Fitting a nanobody to a putative bacterial lyase

A phenylalanine on one of the target's strands offers an aromatic surface in a site otherwise rich in glutamates and loop prolines. The target is a putative enzyme related to lactoylglutathione lyase, from Modestobacter roseus, and the binder is a nanobody. All structures and effects described here come from calculation, and none from experiment.

Target sequence: MPTILPMLLTADPERLRDFYVGALGAAEVERTSPEEAGEPPSFLSVRFDDSALGFIRESDPPAGNRTLLSIDVADVDALLDAVRAHGGAVTGGPTDMARGVRVAHVTDPDGNPVNLQCPVRH

Starting nanobody: QVQLQESGGGLVQPGGSLRLSCAASGSTGIIIEMGWYRQVPGKERELVATIMLFGSERFADSARGRFTISRGNAKNTVYLQMNNLKPEDTAVYYCWSLSVGRSATSTWGQGTQVTVSS

A model of the two together, with the target as the first chain:
Amino acid sequence: MPTILPMLLTADPERLRDFYVGALGAAEVERTSPEEAGEPPSFLSVRFDDSALGFIRESDPPAGNRTLLSIDVADVDALLDAVRAHGGAVTGGPTDMARGVRVAHVTDPDGNPVNLQCPVRH
Amino acid sequence: QVQLQESGGGLVQPGGSLRLSCAASGSTGIIIEMGWYRQVPGKERELVATIMLFGSERFADSARGRFTISRGNAKNTVYLQMNNLKPEDTAVYYCWSLSVGRSATSTWGQGTQVTVSS
């Protein structure tokens, strides 16, 4: 069966890694760079359970926010302080939606839009 | 997996120029970075230059200003233009690539000799 690996182009893969790991609970999986000590990685990846997200170094990444990552989390509200602390922003919510889902809209440190969602707590 | 074929090495006088080429084939992922390393006998292999998929470049300090790097139209070929060559640029030059499929894989070419001598 086909699979998908979304990859974000970024001037700073480590800054994005810090956000997705530190604020959103991902785990770093892979890091690759040219052979030189202290050089920024050319590629980093993280995972959320069975899903992966990659970061590719580009000093002048193409503009555009045509893709929305939607991430299922345990508790949307509990993450929002960490979102802000790791260079992100909350741009909408948190709010309850139809079908028992609680959502917040955030951005990562590059301004990429991210939807966070969890079940509504009773 | 990825195979790399270098060309363009040779003998040149100090102050001269050479253009190295490297073509990649057999990739099962996207080649996100290509470039060149060099090695002098008895020393470790060192970075010369690399270029990312959308054009971001890395250069060793010794190459900056004298060498330029580019990718071909199909993005599976990399070129190193070496100008104002000096005897200390004498080395075996290795093409290098990084491709990403399910995971990242790096690959080395077999190398091409560059000799700068009177």

Residues are numbered consecutively along each chain, without an antibody numbering scheme. The phenylalanine is target Phe43, which meets binder Ile32 in CDR1 and Val100 and Ala104 in CDR3. Binder Glu33 forms a salt bridge with target Arg57, while CDR2 reaches target Glu39 and Glu58. Each candidate is made from the best design so far, called the reference, and is compared with it. Edits are always to the binder.

The first candidate changes Leu53 to Pro and Arg58 to Lys, both in CDR2. Leu53 has no steady contact with the target. Arg58 forms a salt bridge with target Glu39 and a hydrogen bond to the backbone of Pro40, although it lies near the like charge of target Arg57. Predicted affinity decreases sharply, and no reliable binding arrangement emerges. Proline may distort the loop and lysine may fail to reproduce arginine's bonds, but the two effects cannot be separated.

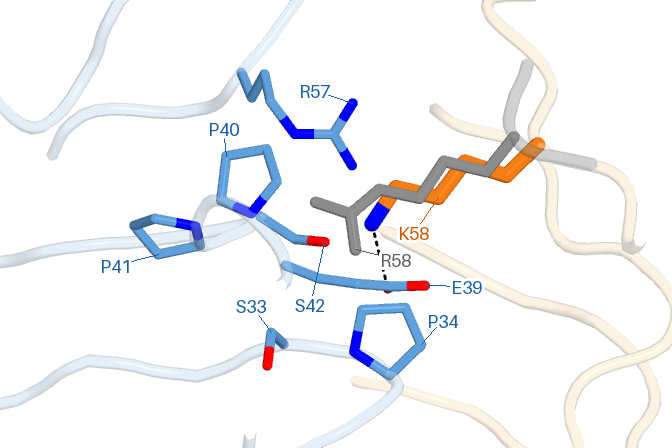
Arg58 to Lys near target Glu39, Pro40 and Arg57, with the old side chain gray, the new one orange and target residues blue. In every panel, a dashed line is a polar contact in that particular model; the text follows the consensus of the predictions, so the two can differ.

The next edit is Phe54 to Leu in CDR2, where the ring rests against target Leu9 and Glu58. This candidate is expected to be a stronger binder and becomes the reference. Leu54 lies against target Glu58 and Pro62, and its backbone forms a hydrogen bond to Glu58. A smaller, more flexible hydrophobic side chain probably lets the loop settle closer.

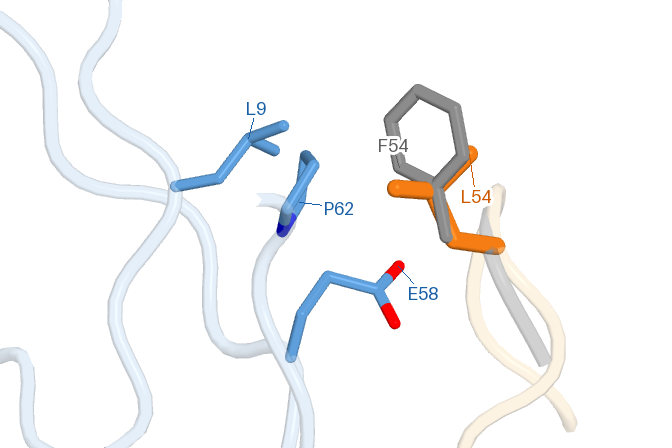
Phe54 to Leu, with target Leu9, Glu58 and Pro62.

Two CDR2 edits follow, Met52 to Leu and Leu54 to His. Met52 lies against target Ser42 and Arg57, and Leu54 against Glu58 and Pro62. The result is expected to be a much weaker binder, and its placement on the target is uncertain. Branching at 52 or a polar ring at 54 could each spoil the fit.

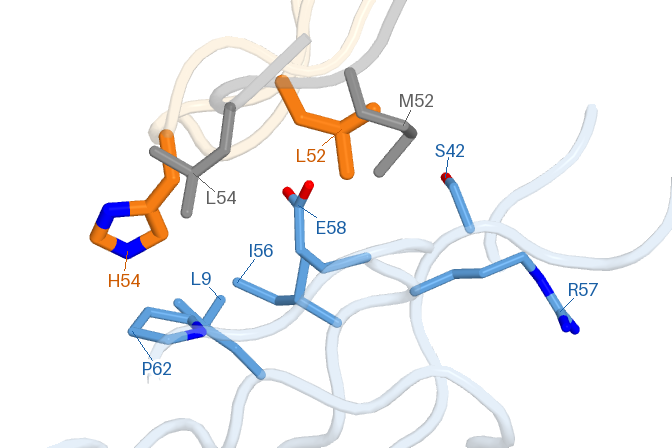
Leu54 to His and Met52 to Leu, with target Ser42, Arg57, Glu58 and Pro62.

In CDR3, a candidate changes Ser103 to Asp. The serine only grazes target Glu30. Predicted affinity decreases greatly, leaving no dependable model of the complex. Repulsion between the new carboxylate and Glu30 is a plausible cause, as is a change in loop shape. Even a marginal contact can mark a sensitive position.

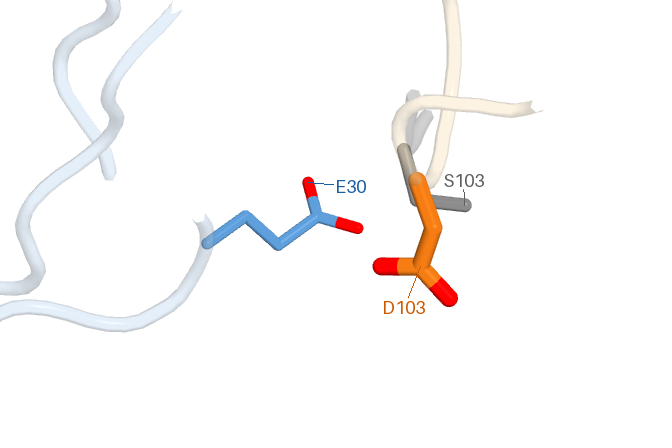
Ser103 to Asp beside target Glu30, with the candidate superimposed on the reference.

Another candidate changes Arg58 to Phe. In the reference, the arginine touches target Pro34 as well as bonding to Glu39 and the Pro40 backbone. A much weaker binder is expected, again without a well-defined complex. Phenylalanine offers neither charge nor hydrogen bond donors, which suggests that these matter more than relief from the nearby target Arg57.

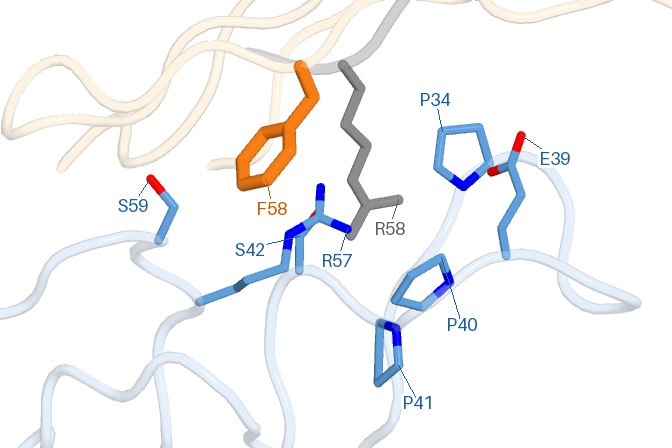
Arg58 to Phe, with target Pro34, Glu39, Pro40 and Arg57.

Leu54 to Ala is next paired with Trp96 to Glu in CDR3. The leucine contacts target Glu58 and Pro62, while the tryptophan only brushes Thr32, Ser33 and Pro34. Predicted affinity decreases. Ala54 keeps the backbone bond and packing with Glu58 but misses Pro62, and Glu96 finds no steady partner. Binder Met52 also loses target Arg57, and binder Arg58 its bond to Pro40. Either edit could be responsible.

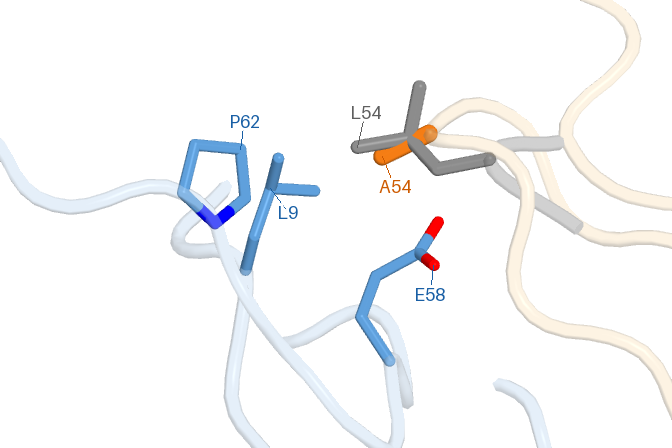
Leu54 to Ala, with target Leu9, Glu58 and Pro62.

The following candidate takes Leu54 to Ala alone, shortening the side chain that spans target Glu58 and Pro62. It is expected to be a weaker binder. Ala54 still touches Glu58, but its backbone bond and the Pro62 contact are gone, as is a bond from framework Tyr37 to the backbone of target Glu35. A methyl group seems too small here, and this edit could by itself account for the preceding result.

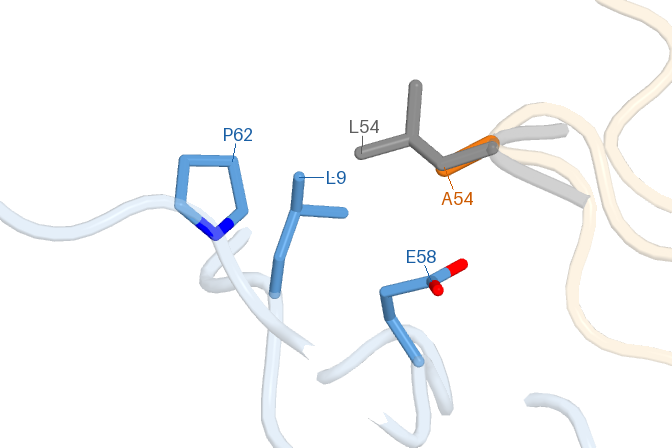
Leu54 to Ala as a single edit, with target Leu9, Glu58 and Pro62.

Leu54 to Ser now accompanies Arg58 to Lys, altering the residues that meet target Glu58 and Pro62 on one side and Pro34, Glu39 and Pro40 on the other. Predicted affinity decreases steeply, and the nanobody cannot be placed with confidence. Lost hydrophobic bulk and a shorter cationic side chain may both contribute.

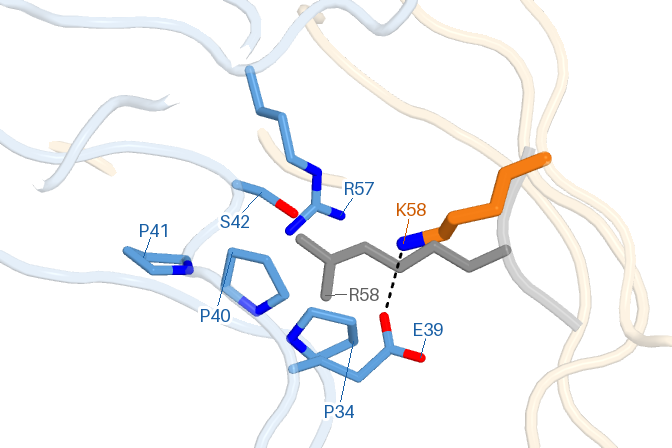
Arg58 to Lys, with target Pro34, Glu39, Pro40 and Arg57.

The next candidate changes Val100 to Leu and Ala104 to Val in CDR3. Val100 contacts target Met7 and Phe43, while Ala104 touches Phe43 and bonds through its backbone to Glu30. Predicted affinity is essentially unchanged, and the reference stays. Leu100 retains only Met7, and Val104 meets Thr32 and Phe43 without the Glu30 bond. The nanobody moves on the target: binder Tyr37 gains a hydrogen bond to Glu39 but loses the one to Glu35, Ile32 leaves Phe43, and Glu33 loses its bond to Ser42. Gains and losses appear to cancel.

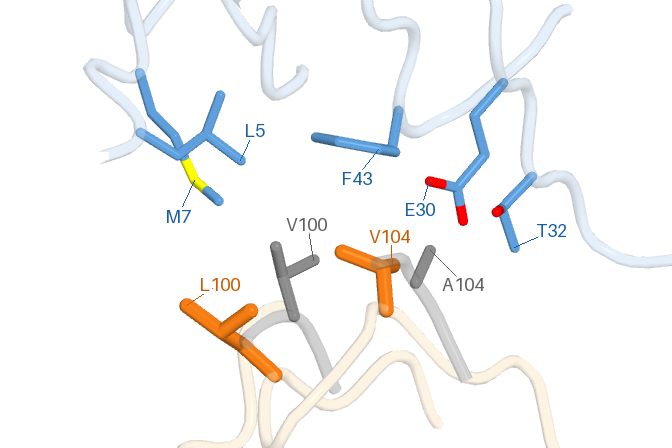
Ala104 to Val and Val100 to Leu, with target Met7, Glu30, Thr32 and Phe43.

Ala104 to Val is then combined with Arg58 to Lys. The alanine contacts target Glu30 and Phe43, and the arginine Pro34, Glu39 and Pro40. A weaker binder is expected. Val104 touches Glu30 and Phe43 without the backbone bond, and binder Tyr37 loses its bond to Glu35. Lys58 gives up all of arginine's favorable contacts yet remains near target Arg57. Lysine is the likelier culprit, since positive charge alone does not preserve the salt bridge, but it is never tested singly.

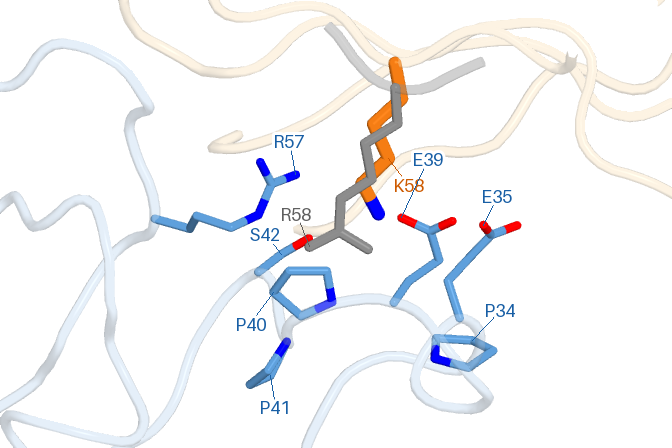
Arg58 to Lys, with target Pro34, Glu35, Glu39, Pro40 and Arg57.

A single edit changes Leu53 to Phe. In the current reference, Leu53 forms a backbone hydrogen bond to target Glu58. Predicted affinity decreases. Phe53 makes only glancing contact with Glu58, so the bulky ring may pull the backbone out of bonding position without adding useful packing.

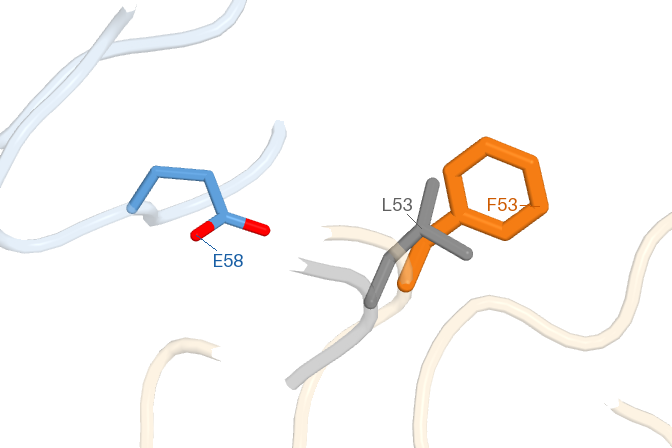
Leu53 to Phe beside target Glu58.

In CDR3, Leu98 to Phe comes with Ser103 to Gly. The leucine rests on target Thr32, and the serine lies at the edge of Glu30. This candidate is expected to be a far weaker binder, with no convincing arrangement on the target. The ring may crowd Thr32, or glycine may loosen the loop.

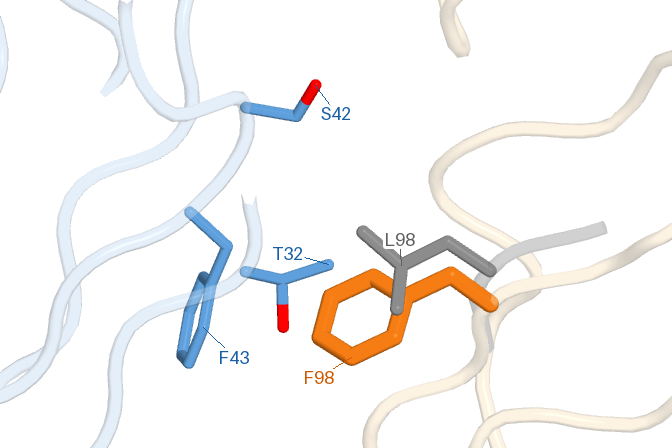
Leu98 to Phe, with target Thr32, Ser42 and Phe43.

The next pair is Leu53 to Ile and Leu98 to Ile, at residues that respectively bond to target Glu58 and rest on Thr32. Predicted affinity increases, and both edits enter the reference. Ile53 now lies against target Ile56, and Ile98 keeps Thr32. Binder Ile32 gains target Ser42 and Tyr37 trades Glu35 for Glu36, while Met52 and Ser56 lose some packing. Branching nearer the backbone may improve the fit without adding volume, though neither edit can be credited alone.

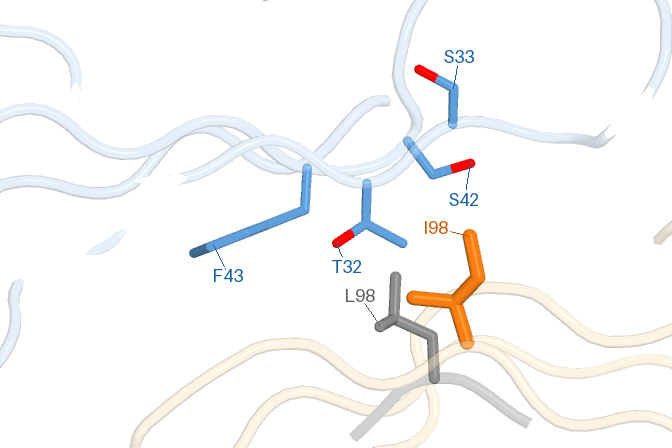
Leu98 to Ile, with target Thr32, Ser33, Ser42 and Phe43.

Leu54 to Phe then restores the starting residue at a position that now contacts target Leu9, Glu58 and Pro62. The candidate is expected to be a much weaker binder. Phe54 keeps only Leu9. Binder Ser56 gains a hydrogen bond to target Ser59, but Tyr37 loses Glu36 and Met52 loses Glu58. The comparison now favors leucine in both backgrounds, probably because the rigid ring cannot sit against Pro62 while the backbone bonds to Glu58.

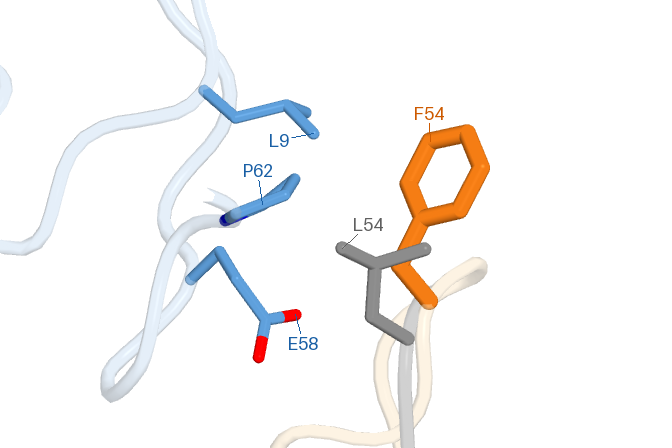
Leu54 to Phe, with target Leu9, Glu58 and Pro62.

Another candidate changes Trp96 to Val and Ser106 to Val in CDR3. The tryptophan lies against target Pro34, and the serine just reaches Thr32. A stronger binder is expected, and this becomes the reference. Val96 keeps Pro34, while Val106 lightly touches Thr32, Ser33 and Pro34. Binder Glu33 and Tyr37 both gain contact with Pro34, and Tyr37 bonds to Glu39 instead of Glu36, although Ile32 loses Ser42. Removing the large indole may let the target loop nestle closer, but the valines are only tested together.

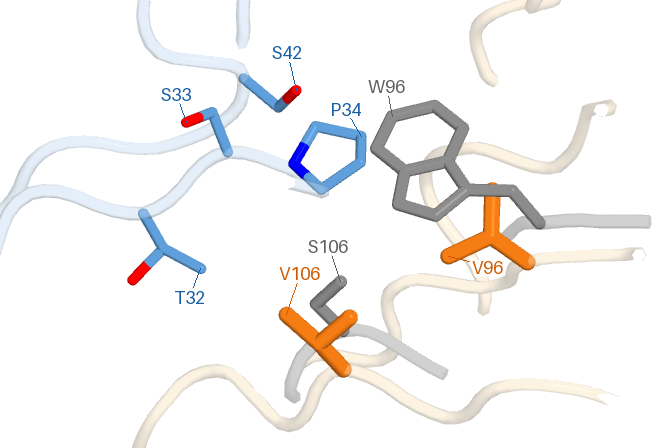
Trp96 to Val and Ser106 to Val, with target Thr32, Ser33 and Pro34.

In CDR2, Leu54 to Ser is paired with Gly55 to Arg. The leucine contacts target Leu9, Glu58 and Pro62, and the glycine skims Glu58. Predicted affinity decreases. Ser54 retains only Glu58, and Arg55 forms no salt bridge with it. Binder Tyr37 trades Glu39 for Glu35, and framework Glu44 comes near the like-charged target Glu36. Lost hydrophobic contact at 54 would agree with the alanine result, although replacing the glycine may also cost something.

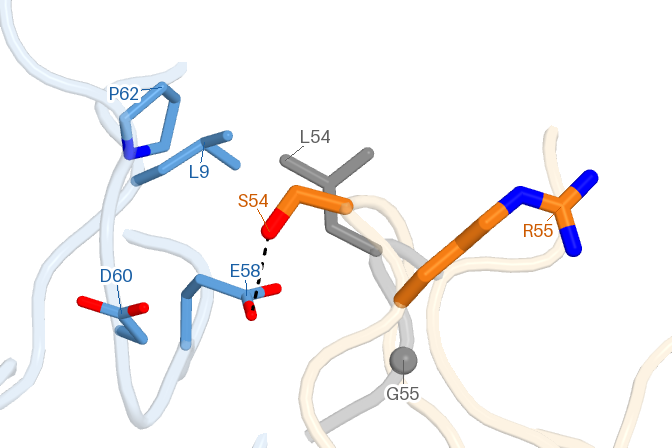
Leu54 to Ser and Gly55 to Arg, with target Leu9, Glu58, Asp60 and Pro62.

The best design overall carries Leu53 to Ile, Phe54 to Leu, Trp96 to Val, Leu98 to Ile and Ser106 to Val. It is expected to be a much stronger binder than the starting nanobody, although its modelled interface is only moderately certain.

Final nanobody: QVQLQESGGGLVQPGGSLRLSCAASGSTGIIIEMGWYRQVPGKERELVATIMILGSERFADSARGRFTISRGNAKNTVYLQMNNLKPEDTAVYYCVSISVGRSATVTWGQGTQVTVSS

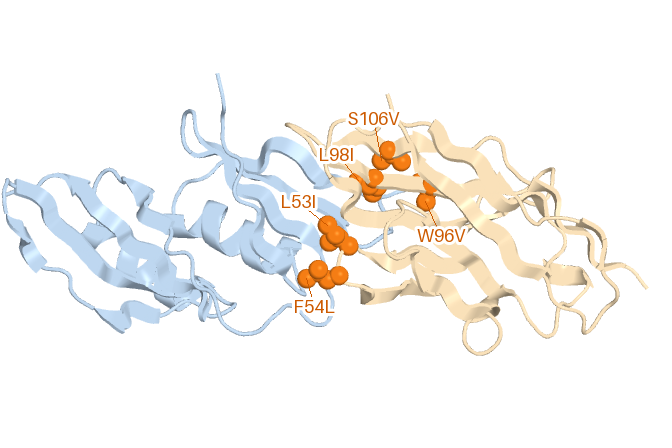
The whole final complex, with the target pale blue, the binder pale orange and side chains that differ from the start as orange spheres.

Against this target, the predictions favor well-fitted aliphatic side chains alongside specific polar contacts. Binder position 54 suits leucine, which reaches target Leu9, Glu58 and Pro62, where alanine appears too small and phenylalanine too bulky. Isoleucines at 53 and 98 are favored as a pair, as are valines at 96 and 106, with Val96 and Ile98 lying against target Pro34. Binder Ile32 and Val100 cover target Phe43.

The polar contacts to retain are binder Arg58 with target Glu39, binder Glu33 with target Arg57 and Ser42, and the CDR2 hydrogen bonds to target Glu58 and Ser59. Of the salt bridges, only that of Arg58 is probed directly. The framework also contributes, with Tyr37 bonding to target Glu39, Arg45 pairing with Glu35, and Trp108 resting on Pro34 and Glu35. The predictions argue against phenylalanine at 53, 54 or 58 and aspartate at 103 and, on the weaker evidence of paired edits, against lysine at 58 and polar side chains at 54.